Q: The target is a Mut7-C RNAse domain-containing protein from Azospirillaceae.

Its sequence is: MDWRIQGSGVRFLCDEMLHRLGRWLRGAGYDTVIAEGGDPDGVLLARALADGRKLLTRDRAILQRKRANEVVVMLNSDAVRAQAGFLGQTLGVDWLLDPFSRCMVCNTVLTPAAPEMDRMVPARIRDQGVPIHFCPGCGRLYWPGSHESRIRATLLDFARASGR

The starting minibinder is: PEDPEERMDRIVDRLKEPGVHVDALVNVKPGGTMDFLFDLDLDEDFKNEELAEKLEEALEELEKAQSDEEVYEKLDKLEEVVEEIEEAAQ

This is the structural model for those sequences.
């Protein structure tokens, strides 16, 4: 029923300049690698091809390389909202695919936290008894709060920018 | 001391009138120190590049904090920049 996603399981590689967009893609639930700085265009392209990822970039020079047209998605704006709208319109990115399912810092799928981990979150949150999630990749803990409500509102806005 | 998430909520709300929009992801690092990841978006009519840079630097320094003491210290500095932004906007 959800025709808005083309190619279930689309995965991304963002160049360093797009680290904020990459974090938002993780926030929406997409597997998104964010490149560390200093990688040459050829290395980034080879990674995207080898991993089966769309390569998100603003660097037009990469388009001259062999096979770039297979994976490169060129972004023309500096504004994240415009980038989000473009990805929604051109690739069918669903900004509400599975929010808060993936660590925005390290890209690992989150799991429910073990009960003893509650002591590591602020007491106010622990006292509420809300579900805590854990990133097995980097050890971070996440919880629902005012910040998740704001982030969800931004993801909704990105969906609207996508024509929703 | 006040909960850093609650301090951040008020900072985010204060910045809206001057045309500064901040989304803050709140989490806890290994070891228990609170952590923030920011996305900053400025209204088109926000023209003060110096204050925008100061704000971005303050947010980045808060992201780098490694202890509760550093979190409160960096929040204090962030609030100083917020006050400058509010004063510039009248």

What is the binding site like?

A: It spans target helices, loops and a strand running from G139 to Y142. Nonpolar side chains such as W24, M104 and W143 lie among the positively charged R20, R23, R124, R140 and R150. All structures and binding effects here are computed, so experiments might show otherwise.

Q: Is the starting binder, our baseline, improved by D3Q/K29D?

A: It appears not; predicted binding worsens. In a binder loop, Q3 gives up D3's salt bridge to target R124. Position 29, on the first strand, only grazes target M120 and R140 before and after. The lost charge pair is a plausible cause, but other polar contacts also go, and neither swap is tested alone.

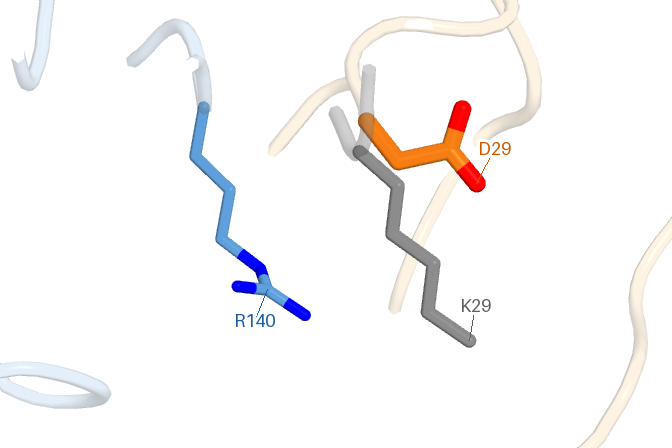
K29D beside target R140, with the old side chain gray, the new one orange and target residues blue. These views use one predicted model apiece and draw its polar contacts as dashes; the text follows the consensus of the predictions, so the two can differ.

Q: Imagine the baseline with only D13E. How would its affinity compare?

A: Predicted affinity is roughly unchanged, so the baseline stays. D13, in the binder's first helix, forms a salt bridge with target R150, while the longer glutamate finds no lasting partner. That bridge seems dispensable.

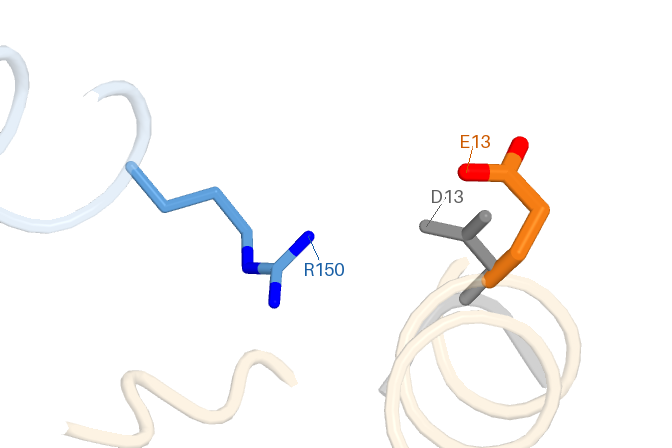
D13E with target R150.

Q: Is the L25P variant a stronger or weaker binder?

A: Weaker, by prediction. L25, on the binder's first strand, rests against target M104, Y142 and I151. Proline loses Y142, and neighboring binder V26 loses its backbone hydrogen bond to target H147. Proline restricts the backbone and lacks an amide hydrogen, which probably suits this strand poorly.

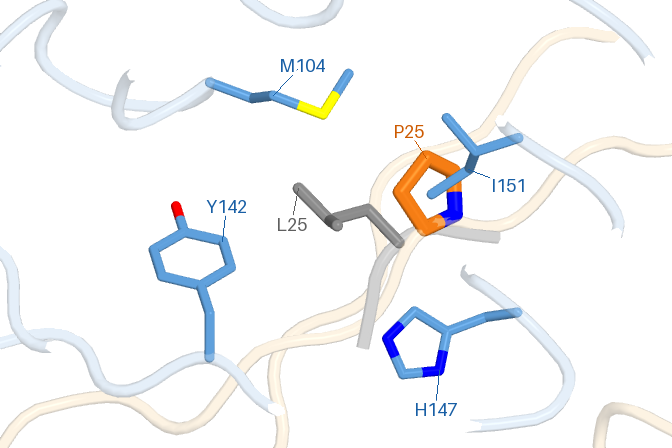
L25P with target M104, Y142, H147 and I151.

Q: How would you tag D13Q/N27I: better, worse or tie?

A: Worse, as modelled. Q13 drops the bridge to target R150. On the first strand, I27 still lies against target R140 and Y142 but cannot make N27's hydrogen bond to R140. Since D13E loses the same bridge harmlessly, N27I is the likelier cause, though it is not isolated.

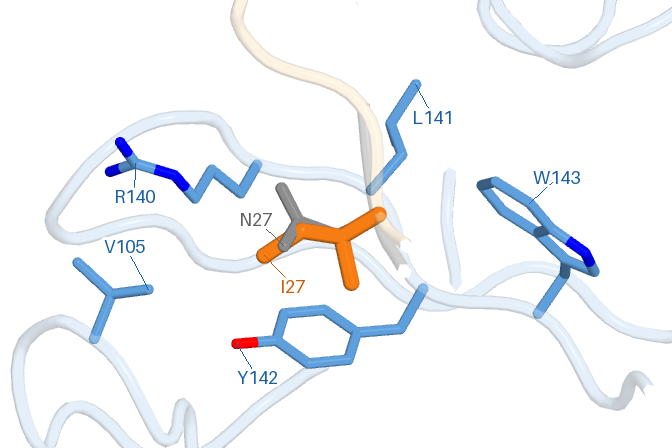
N27I with target V105, R140, L141, Y142 and W143.

Q: Is V12I an upgrade for binding?

A: Yes, it's a predicted upgrade, and it becomes the baseline. Both side chains reach from the first helix to touch target R150. Isoleucine's extra carbon may cover the nonpolar stem of that arginine better, although no new contact appears to explain the gain.

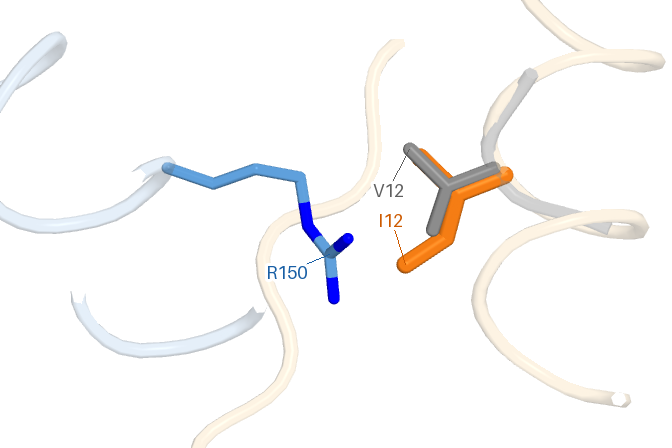
V12I with target R150.

Q: Does L37Y/D39Y improve the binder?

A: It appears not; computed binding worsens greatly. Both positions are on the second strand. Y37 keeps target R23 and adds V105. Y39 touches target R23, W24, M104 and I151 and hydrogen-bonds to R23's backbone, but forfeits D39's salt bridge to target R20. The added contacts may not repay losing that charge and accommodating two large rings.

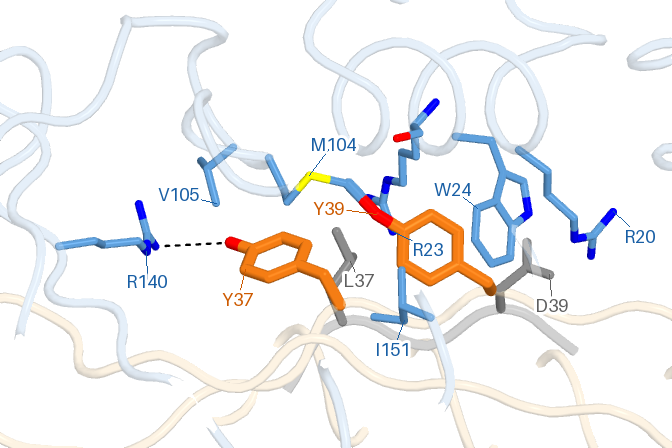
L37Y/D39Y with target residues including R20, R23, W24, M104 and V105.

Q: Suppose only I12D changes. What happens to affinity?

A: It is predicted to be far lower. D12 still touches target R150 and even gains a salt bridge to it, so the contacts don't explain the drop. Aspartate is costly to pull out of water and would sit one helical turn from binder D9, a like charge; either could matter.

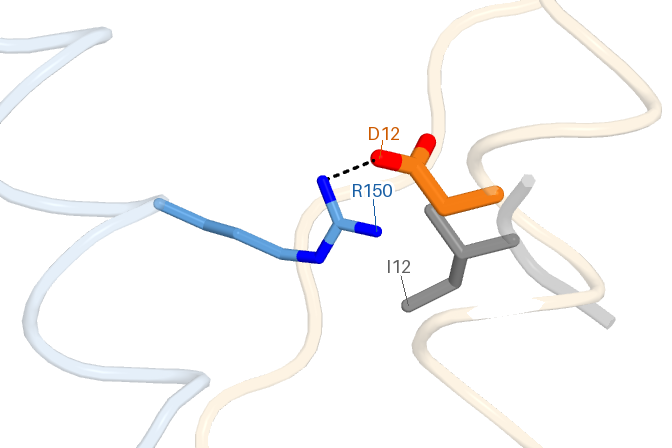
I12D with target R150.

Q: Is E5N stronger or weaker than the baseline?

A: Much weaker in the prediction. From the first helix, E5 forms a salt bridge with target R124 and hydrogen bonds with target W143 and H147. The shorter, neutral asparagine merely brushes R124 and W143. Glutamate's reach and charge seem to tie these parts of the site together.

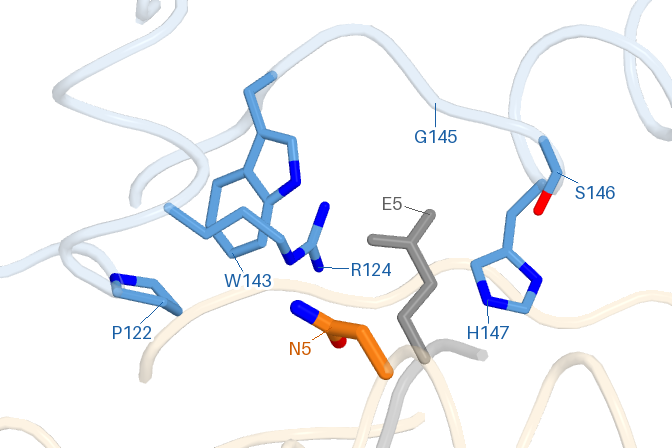
E5N with target residues including R124, W143 and H147.

Q: Better, worse or tie for V28G/P30I?

A: Far worse, as computed. V28, on the first strand, pairs its backbone with target L141 and leans on target W143; glycine keeps only a trace of either contact. In the following loop, I30 meets target M120 where P30 meets G139. A flexible glycine may loosen the strand pairing, though removing the rigid proline could also contribute.

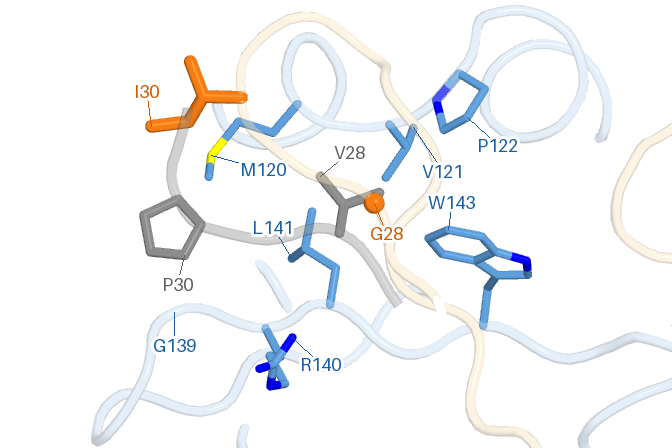
V28G/P30I with target residues including M120, G139, L141 and W143.

Q: Would I12V/V26F be an upgrade?

A: No, it's a large predicted downgrade. V12 still touches target R150 but undoes the earlier favorable swap. On the first strand, F26 stays against target W143 and H147 without V26's backbone hydrogen bond to H147. The reversal probably explains part of the drop, and the bulky ring may add to it.

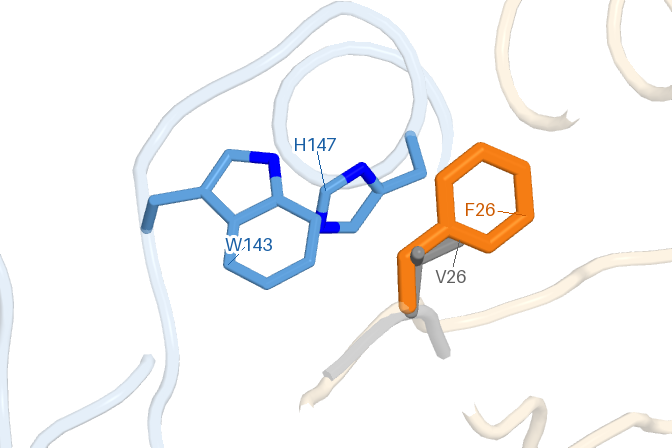
V26F with target W143 and H147.

Q: Is the binder improved by V26H/D39E?

A: Apparently not; modelled binding falls sharply. H26, like phenylalanine, keeps target W143 and H147 but loses the backbone hydrogen bond. E39 retains the salt bridge to target R20 and the contact with target W24. Position 26 may prefer a compact side chain to a ring, but neither ring is tested alone, and the longer acid could share the blame.

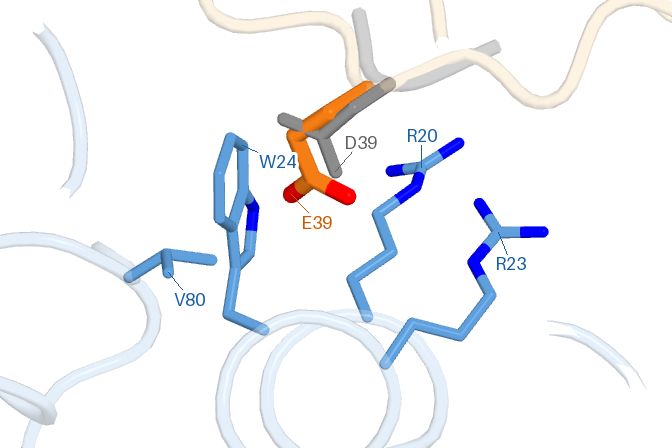
D39E with target R20, R23, W24 and V80.

Q: Picture the baseline with M34F/D35S. How does its affinity compare?

A: Predicted affinity is higher, and this variant becomes the baseline. On the second strand, F34 takes over methionine's contacts with target P122 and W143, while S35 gives up D35's salt bridge to target R140. Binder V28 and K29 now settle against target L141 and R140, respectively. An aromatic ring may fit the proline and tryptophan better, but the credit belongs to the pair of swaps.

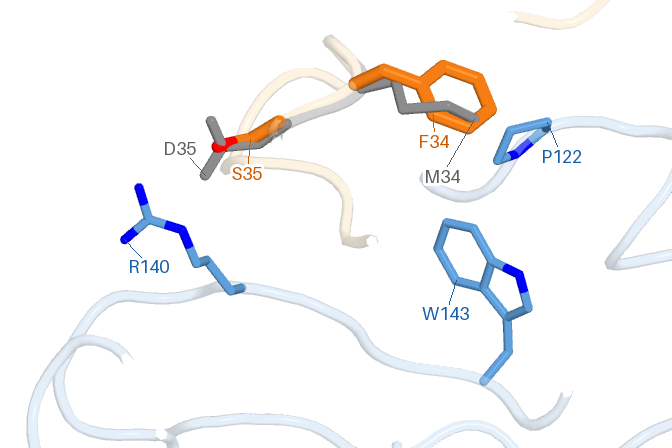
M34F/D35S with target P122, R140 and W143.

Q: Does V28F make a stronger or weaker binder?

A: Weaker, according to the prediction. F28 keeps the backbone bond to target L141 and the contacts with V121 and W143. It also reaches target P122 and I125, but no longer nestles against L141. Alongside the glycine variant, this suggests that valine's intermediate size fits well.

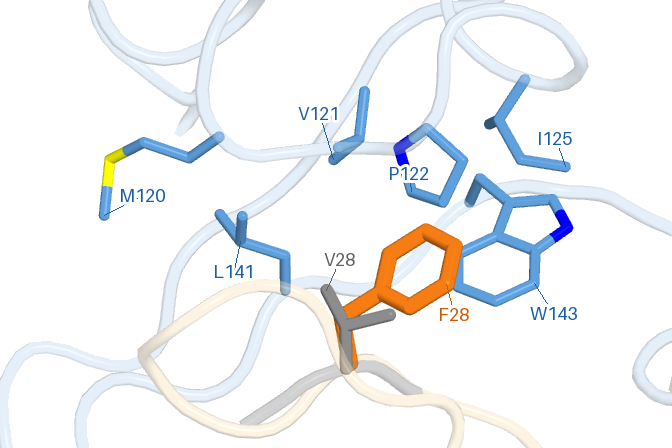
V28F with target residues including V121, P122, I125, L141 and W143.

Q: Which tag fits G31A/D39N: better, worse or tie?

A: Worse, by a wide predicted margin. In the loop, A31 loses glycine's faint contact with target M120. N39 still lies against target W24 but loses the hydrogen bond to it and the salt bridge to target R20. Removing the charge plausibly hurts, though alanine may also strain the loop.

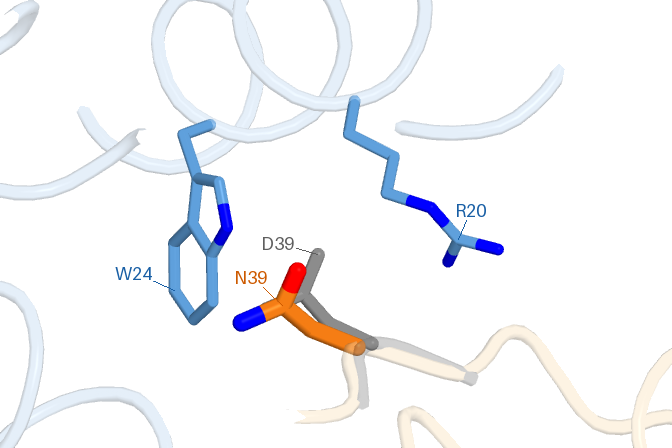
D39N with target R20 and W24.

Q: Is D23S/F34Q an upgrade over the baseline?

A: No, it's a steep downgrade in computed binding. On the first strand, S23 keeps target W24 but loses D23's hydrogen bond to target T154. The polar Q34 keeps target P122 but loses W143. Either loss could be responsible.

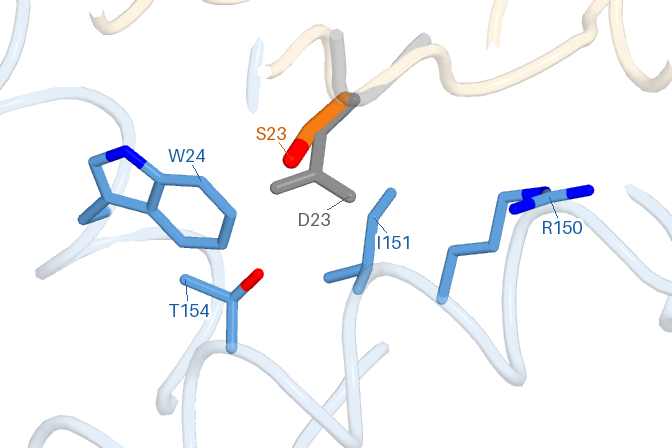
D23S with target W24, R150, I151 and T154.

Q: Does G32M improve binding?

A: It appears not; predicted binding is far worse. G32, on the second strand, only skims target M120, and methionine makes no stable contact. Binder E5 and V28 also sit less snugly against target W143 and L141, respectively. Direct contacts explain little; perhaps glycine permits a backbone shape needed coming out of the loop.

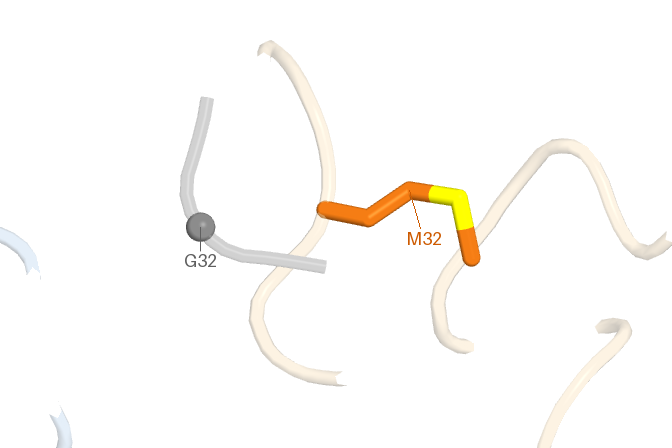
G32M, with the old binder laid onto the new pose and no target residue close enough to draw.

Q: Which design is best overall?

A: The V12I/M34F/D35S variant, which is predicted to bind far better than the start.

Its sequence is: PEDPEERMDRIIDRLKEPGVHVDALVNVKPGGTFSFLFDLDLDEDFKNEELAEKLEEALEELEKAQSDEEVYEKLDKLEEVVEEIEEAAQ

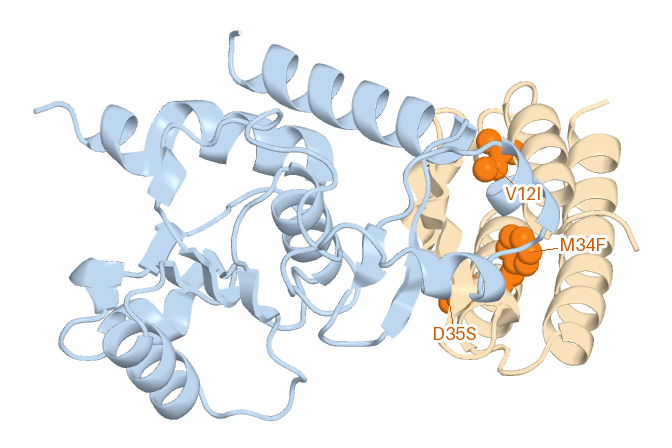
The final complex, with the target pale blue, the binder pale orange and side chains that differ from the start as orange spheres.

Q: What does this target want from a binder?

A: The predictions favor a nonpolar strand surface flanked by well-placed acids. On the binder's first strand, that means leucine at 25 against target M104, Y142 and I151, and compact valines at 26 and 28 against target W143, with V28's backbone paired to target L141. The first helix does best with glutamate at 5, reaching target R124, W143 and H147, and isoleucine at 12 against target R150.

Less certainly, since the evidence comes from paired swaps, they favor an aromatic residue at 34 against target P122 and W143, aspartate at 39 facing target R20 and W24, and hydrogen bonds from binder D23 and N27 to target T154 and R140.

They disfavor proline at 25, rings at 28 and probably 26, a short neutral residue at 5, and methionine in place of G32. Nor does every target arginine call for another acid: the bridges from binder positions 13 and 35 seem expendable, and aspartate at 12 sharply lowers predicted binding despite forming one.